# Fitting a nanobody to a Bet V I allergen

This site posed a mixed chemical problem: a binder had to cover exposed hydrophobic side chains on helices while also satisfying a polar, acidic loop nearby. The target was a Bet V I allergen from Sordariomycetes, possibly one domain of it, and the binder was a 114-residue nanobody. All structures and effects on binding were computed, not measured.

Target: MDKEKTHEVVRVIDAPVSEVWAIISAFGSERLWFPGVVKSSLDGFGIGAVRTLTFDNGTVVHERLEVADPQTHTIRYLILDGVPNTTNPRGTLRPNGIEGDKTEFSWSGASDWTDPSFKPVLAGILDEMFKGCMDAVAQKLK

Starting nanobody: QVQLVETGGGLVQPGGSLRLSCTASGFKFSMFFITWYRQAPGKQRELVAVILVDRDYTNYTDSVRGRFTISRDNTKNMVYLQMNSLKPEDTAVYYCNVLFTNSWGQGTQVTVSS

Backbone model:
């Protein structure tokens, strides 16, 4: 089923996919790598678990894990707090190993839209956020 | 929790200007998007403008681009929305918020009417 993708960032990380996966799949421990997160926790186990991310300004975000597949290195989460002008906003992470012990790391956001005129603004926001988070993963692995 | 308070709304004629203020207190931002939203009667709340406090990034919805300017003063822990060339369709309650949060203040009413 085609989801209406808002934005996708693809970056090459100079590290093996197993190492990228180890960082991004540490559900509940995002305070160790995710920029600005000062507390993190996981309620539940596996698919359906909800991670809670507390940022250094006090912002709290809740995300339900829908896909966490180590065979395809795929993570998908639903943003329970919502995103303006959307329904069912989701993020998908997919690192893929490539030659030279490197990783092609894709991060995308998708949702249904109640007013798609704001899609370009959200795409710009996601571009900045995803690139910043990918830089943090790359830095961790140097 | 983040506490954001909106001020600066009022009644203005078409073509006029207003400057809205958003006060954030008690903490240091790092990777945060402070946003202005607006909600007209009977309509959904919509994004207007966004600023990333730590970096030189701003963006706007098309209907306000070129007329509205979002800015910050980190020494006062303030975010501003300068609204020029106001039109009746800009009439709404304006809110500032941290993007992706459900915590909303009372907002500030902007009314553009002759």
């Amino acid at each position: 089923m085609d989801k209406e993708k808002t934005h996708e960032v693809v970056r090459v990380i100079d590290a093996p996919v197993s190492e990228v996966w180890a960082i991004i799949s540490a559900f509940g421990s995002e305070r160790l790598w995710f920029p600005g997160v000062v507390k993190s926790s996981l309620d539940g186990f596996g698919i359906g678990a909800v991670r809670t991310l507390t940022f250094d300004n006090g912002t709290v975000v809740h995300e339900r894990l829908e896909v966490a597949d180590p065979q395809t290195h795929t993570i998908r989460y639903l943003i329970l707090d919502g995103v303006p002008n959307t329904t069912n906003p989701r993020g998908t992470l997919r690192p893929n190993g490539i030659e030279g012990d490197k990783t092609e790391f894709s991060w995308s956001g998708a949702s249904d839209w109640t007013d798609p005129s704001f899609k370009p603004v959200l795409a710009g926001i996601l571009d900045e956020m995803f690139k910043g988070c990918m830089d943090a993963v790359a830095q961790k692995l140097k | 929790q983040v506490q954001l308070v909106e001020t600066g709304g009022g009644l203005v004629q078409p073509g006029g200007s207003l400057r809205l203020s958003c006060t954030a207190s008690g903490f240091k931002f790092s990777m945060f998007f402070i946003t202005w939203y607006r909600q007209a009667p009977g309509k959904q709340r919509e994004l207007v403008a966004v600023i990333l406090v730590d970096r030189d990034y701003t963006n706007y919805t098309d209907s306000v681009r070129g007329r509205f300017t979002i800015s910050r003063d980190n020494t006062k822990n303030m975010v501003y929305l300068q609204m020029n060339s106001l039109k009746p369709e800009d009439t709404a309650v304006y809110y500032c918020n941290v993007l992706f949060t459900n915590s909303w203040g009372q907002g500030t009413q902007v009314t553009v009417s002759s």

Numbering is sequential along each chain. Every swap was in the nanobody, and residues belong to it unless marked as the target's. Each step was compared with the incumbent, the best design up to then.

## The CDRs across loop and helix

Step 1 was Ser30Tyr + Tyr57Gly + Phe100Tyr. Ser30 had hydrogen-bonded to target Asp56, Tyr57 had lain against target Gly124 and Glu128, bonding to the former's backbone, and Phe100 had touched target Val83, Leu122 and Met129. The combination was expected to reduce affinity. No reliable pose emerged, so no single swap could be blamed.

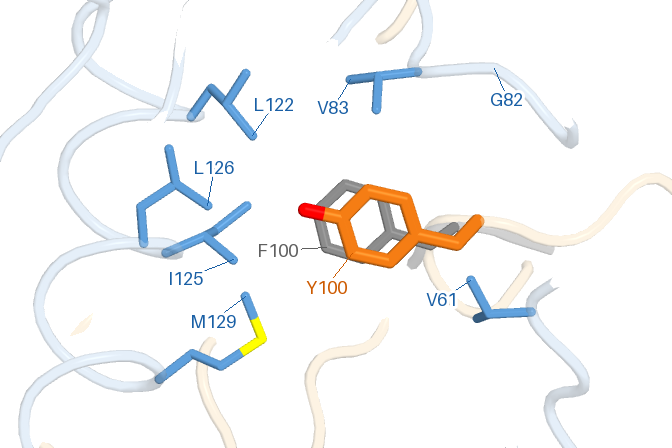
Phe100Tyr near target Val83, Leu122 and Met129, with the old side chain gray, the new one orange and target residues blue. Each close-up shows one of several predicted models, with close polar atoms joined by dashes; the discussion ignores those that don't recur across predictions.

Step 2, Met31Leu, changed a residue resting on target Pro35. Predicted affinity stayed about level. Leucine kept that contact, suggesting that either hydrophobic side chain served.

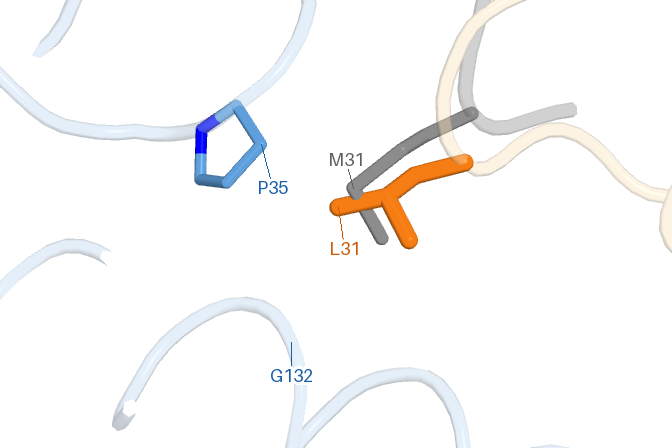
Met31Leu with target Pro35 and Gly132.

In step 3, Phe29Trp enlarged a residue with no consistent target contact. This was expected to leave affinity essentially unchanged. Tryptophan only grazed target Asn57, apparently adding little useful surface.

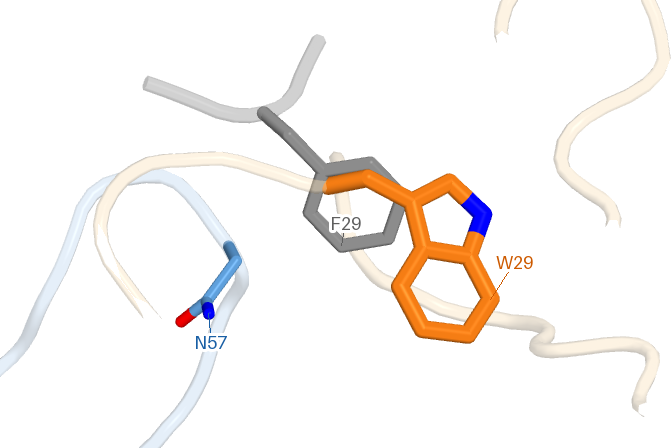
Phe29Trp beside target Asn57.

Step 4 combined Lys28Gly + Phe29Asp + Phe32Asn. Lys28 had brushed target Asp56, Phe29 had no regular partner, and Phe32 had leaned on target Phe55 and Asn57. The set was expected to enhance affinity and became the incumbent. Asn32 hydrogen-bonded to target Asn57, and the backbones of Asp29 and Ser30 bonded to target Asp56. Met31 also reached target Glu128 and Tyr57 bonded to the backbone of target Ile125, while Phe27 left target Asn57. Better polar pairing probably outweighed placing Asp29 near a like charge, though no swap was isolated.

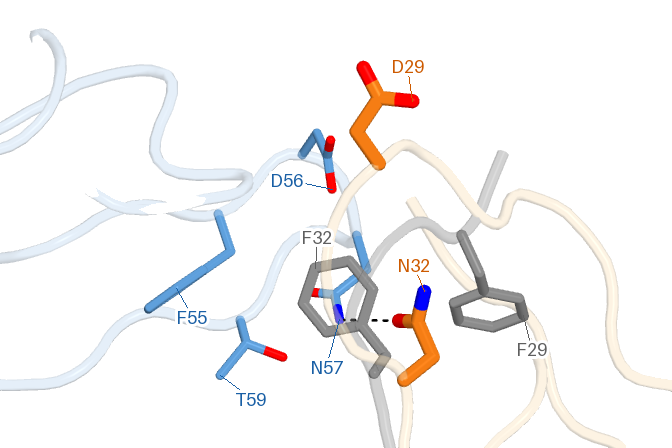
Phe32Asn and Phe29Asp with target Phe55, Asp56, Asn57 and Thr59.

Step 5 tried Gly28Thr + Ser30Ala + Asn32Asp, where Gly28 had skimmed target Asp56, and Ser30 and Asn32 had bonded to target Asp56 and Asn57, respectively. A large reduction in affinity was expected. The complex could not be modelled with confidence. Removing a hydroxyl while adding negative charge beside an acidic loop may have contributed.

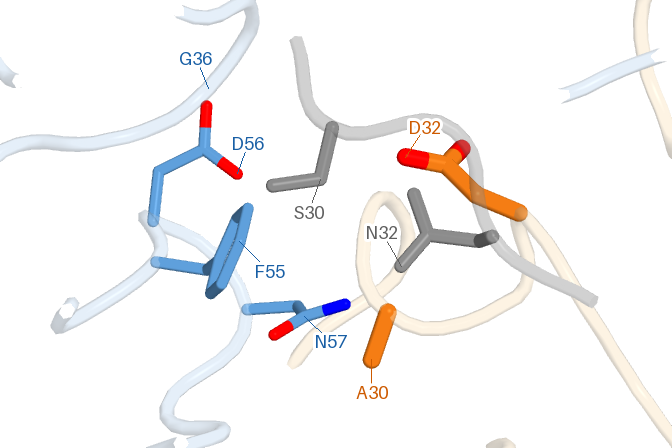
Ser30Ala and Asn32Asp, laid onto the earlier design's pose, with target Gly36, Phe55, Asp56 and Asn57.

## The helix around target Glu128

Step 6 made Val53Leu + Arg55Gly in CDR2. Val53 had no lasting contact, whereas Arg55 had formed a salt bridge with target Glu128. The pair was expected to enhance affinity and was carried forward. Neither new residue engaged the target steadily. Tyr57, however, moved its hydrogen bond from the backbone of target Ile125 to that of Val121 and settled against Ile125. Framework Glu46 drew away from target Phe118 and the like-charged Asp115. This reseating may have helped, and the salt bridge seemed dispensable.

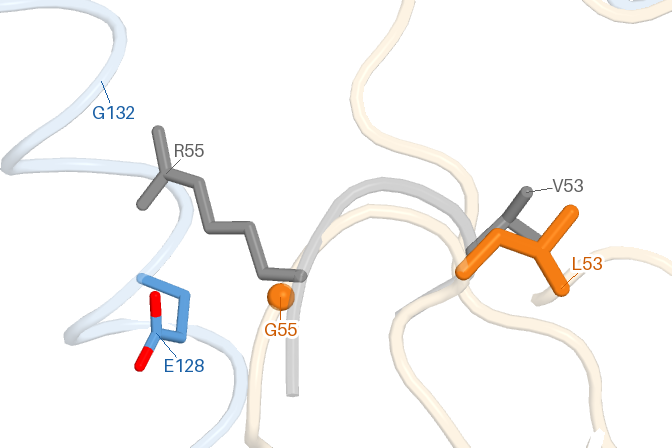
Arg55Gly and Val53Leu with target Glu128 and Gly132.

In step 7, Phe33Tyr added a hydroxyl to a ring that lay across target Ile125, Glu128 and Met129. That alone was expected to reduce affinity sharply. Tyrosine retained only Ile125, while Leu52 lost target Glu128 and Phe100 lost target Pro84. The spot probably had no room for a polar tip.

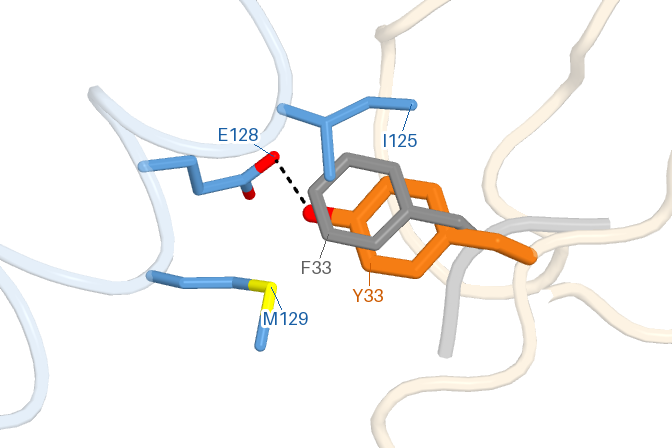
Phe33Tyr with target Ile125, Glu128 and Met129.

Step 8, Ser30Arg + Phe33Gly + Leu52Pro, replaced the serine bonded to target Asp56, the same ring, and a leucine touching target Glu128. Expected affinity fell steeply. No dependable pose was found, leaving the loss of the ring as one plausible cause among several.

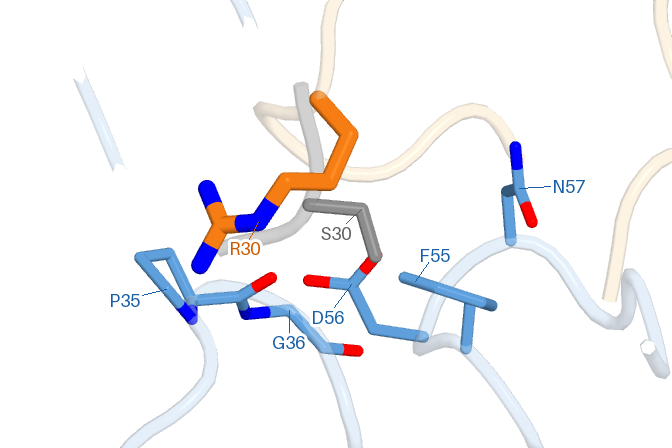
Ser30Arg with target Pro35, Gly36, Phe55, Asp56 and Asn57.

## The polar loop and neighbouring hydrophobic patches

Step 9 was Asn32Val, at the residue hydrogen-bonded to target Asn57. The swap was expected to reduce affinity. Valine still touched Asn57, but its side chain could not hydrogen-bond, which suggested that the polar pairing mattered.

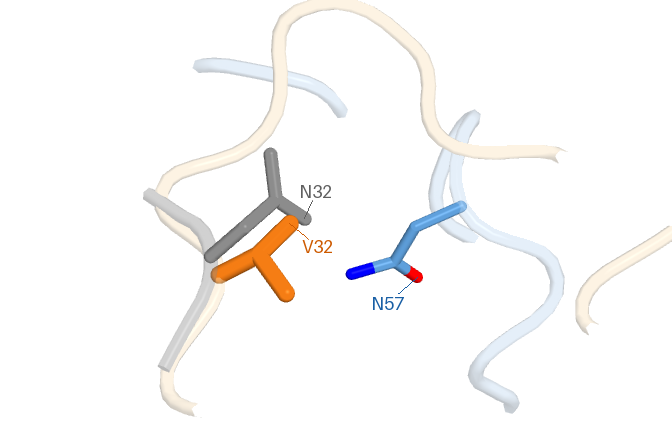
Asn32Val beside target Asn57.

Step 10 paired Phe33Val + Thr101Tyr. Phe33 had spanned target Ile125, Glu128 and Met129, and Thr101 had just reached target Thr59. Together they were expected to reduce affinity greatly. Tyr101 met target Gly58 and Thr59, and Val50 met target Val121, but Val33 held only Ile125. Tyr57 lost its hydrogen bond and its contact with Ile125, and Phe100 left target Pro84. The resemblance to step 7 pointed toward position 33, without proving it.

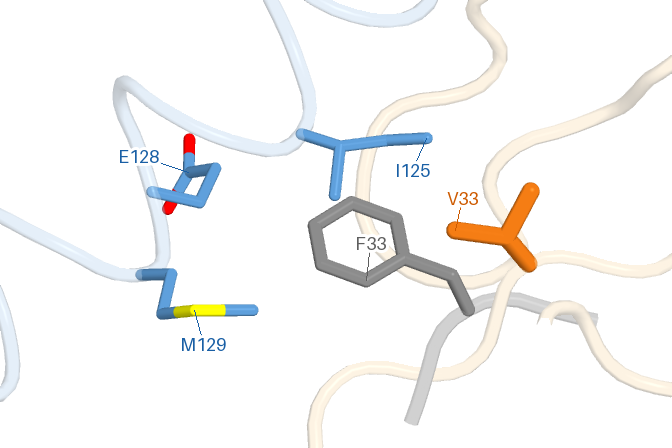
Phe33Val with target Ile125, Glu128 and Met129.

Step 11 introduced Gly28Arg + Ser30Thr + Phe100Met. Gly28 had grazed target Asp56, Ser30 had bonded to it, and Phe100 had covered target Val83 and Pro84. Lower affinity was expected. Met100 reached target Val61 and Val83, but Arg28 and Thr30 found no stable partners, and Asp29 lost its backbone bond. Met31 traded target Glu128 for Pro35 and Gly132. CDR1 had apparently slipped off the polar loop.

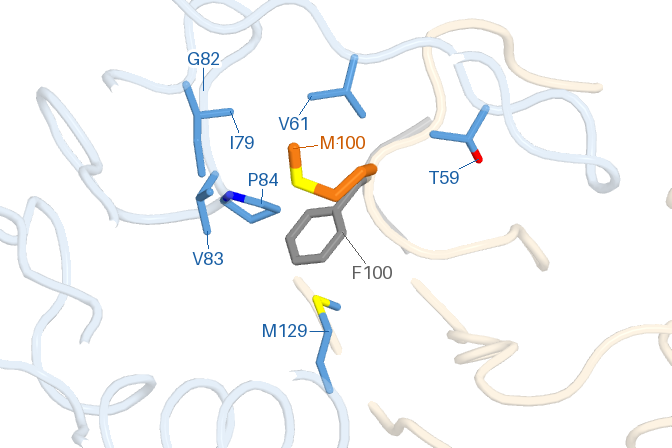
Phe100Met with target Val61, Val83, Pro84 and Met129.

In step 12, Gly28Tyr + Leu52Tyr replaced residues lying lightly on target Asp56 and against target Glu128, respectively. The pair was expected to cut affinity severely. Tyr28 contacted target Asp56 and Asn57, and Phe100 gained target Leu122, but Tyr52 hardly reached Glu128. Asn32 lost its hydrogen bond, Met31 left Glu128, and Tyr57 left target Ile125. The added bulk may have displaced better contacts.

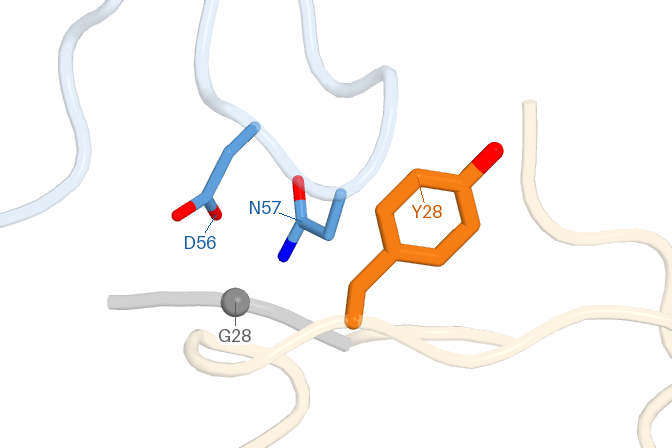
Gly28Tyr with target Asp56 and Asn57.

Step 13, Ser30Gly + Asn32Arg, changed the side chains bonded to target Asp56 and Asn57. Affinity was expected to drop markedly. Gly30 kept only a backbone bond, and Arg32 found no regular partner despite the nearby acid. Losing both side-chain bonds was the likely cost.

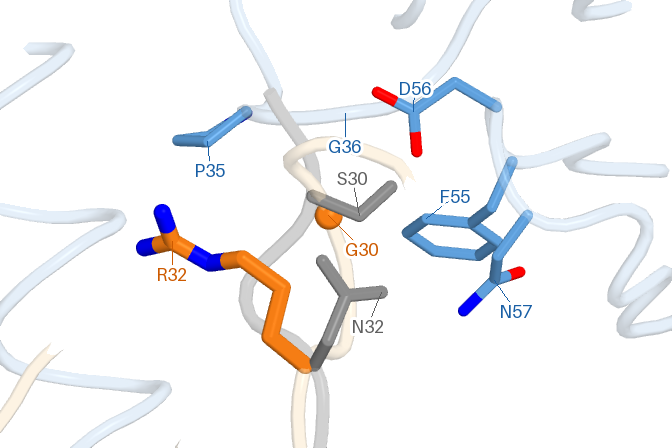
Ser30Gly and Asn32Arg with target Phe55, Asp56 and Asn57.

## Side chains facing the target's backbone

Step 14 was Ser30Gly + Asn32Asp + Tyr57Phe. The first two had bonded to the polar loop, while Tyr57 had bonded to the backbone of target Val121 and covered target Gly124, Ile125 and Glu128. These swaps were expected to reduce affinity. Phe57 kept the packing without the bond, Gly30 scarcely touched target Asp56, and Met31 left Glu128. Asp32 still bonded to target Asn57 but sat near Asp56, while Asp29 no longer did. Lost hydrogen bonds and charge repulsion could both have contributed.

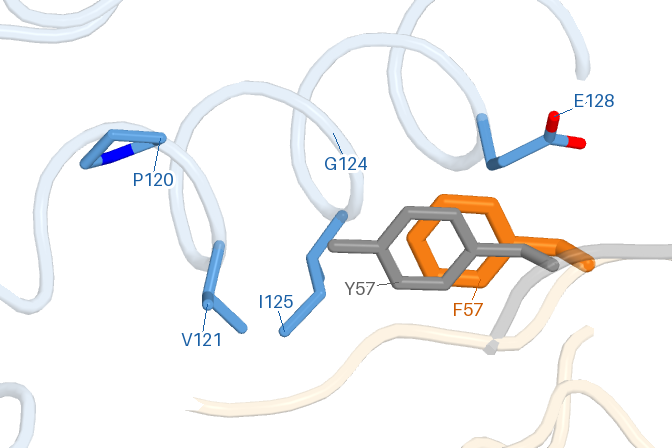
Tyr57Phe with target Val121, Gly124, Ile125 and Glu128.

Step 15, Thr101Arg, lengthened a CDR3 residue in marginal contact with target Thr59. It was expected to enhance affinity and became the incumbent. Arg101 hydrogen-bonded to the backbone of target Asn57 and lay against target Gly58, while Val98 also met Asn57. Arginine's reach and hydrogen-bond donors probably suited this edge of the loop.

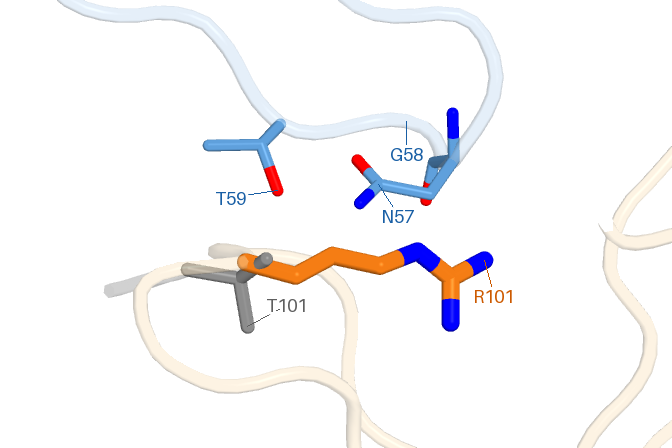
Thr101Arg with target Asn57, Gly58 and Thr59.

## The whole interface

The best design carried Lys28Gly + Phe29Asp + Phe32Asn + Val53Leu + Arg55Gly + Thr101Arg. Its interface was modelled confidently, and its predicted affinity was far above that of the start.

Final nanobody: QVQLVETGGGLVQPGGSLRLSCTASGFGDSMNFITWYRQAPGKQRELVAVILLDGDYTNYTDSVRGRFTISRDNTKNMVYLQMNSLKPEDTAVYYCNVLFRNSWGQGTQVTVSS

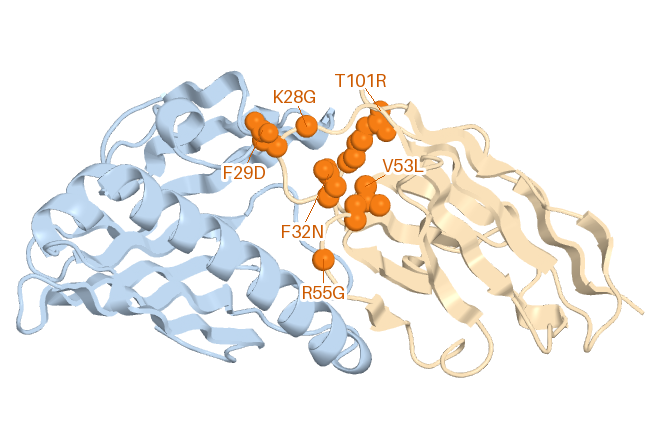
The final complex, with the target pale blue, the binder pale orange and side chains differing from the start as orange spheres.

At the target's Asp56–Gly58 loop, the predictions favored hydrogen-bonding side chains: small Ser30, neutral Asn32 and long Arg101. On the helix, they favored unsubstituted Phe33 over target Ile125, Glu128 and Met129. Tyr57 along that helix and Phe100 on target Val83 and Pro84 also appeared worth keeping, though neither was changed alone. Leu47, Val50 and Leu99 supplied untested hydrophobic support at target Phe118 and Ile125.

The clearest swaps to avoid were tyrosine at 33 and valine at 32. Combinations that enlarged Gly28, replaced Ser30 or Leu52, shrank Phe33 or put a charge at 32 were also disfavored. Overall, the predictions favored close hydrophobic packing on the helix and well-placed hydrogen bonds to the loop, with no need for a salt bridge to target Glu128.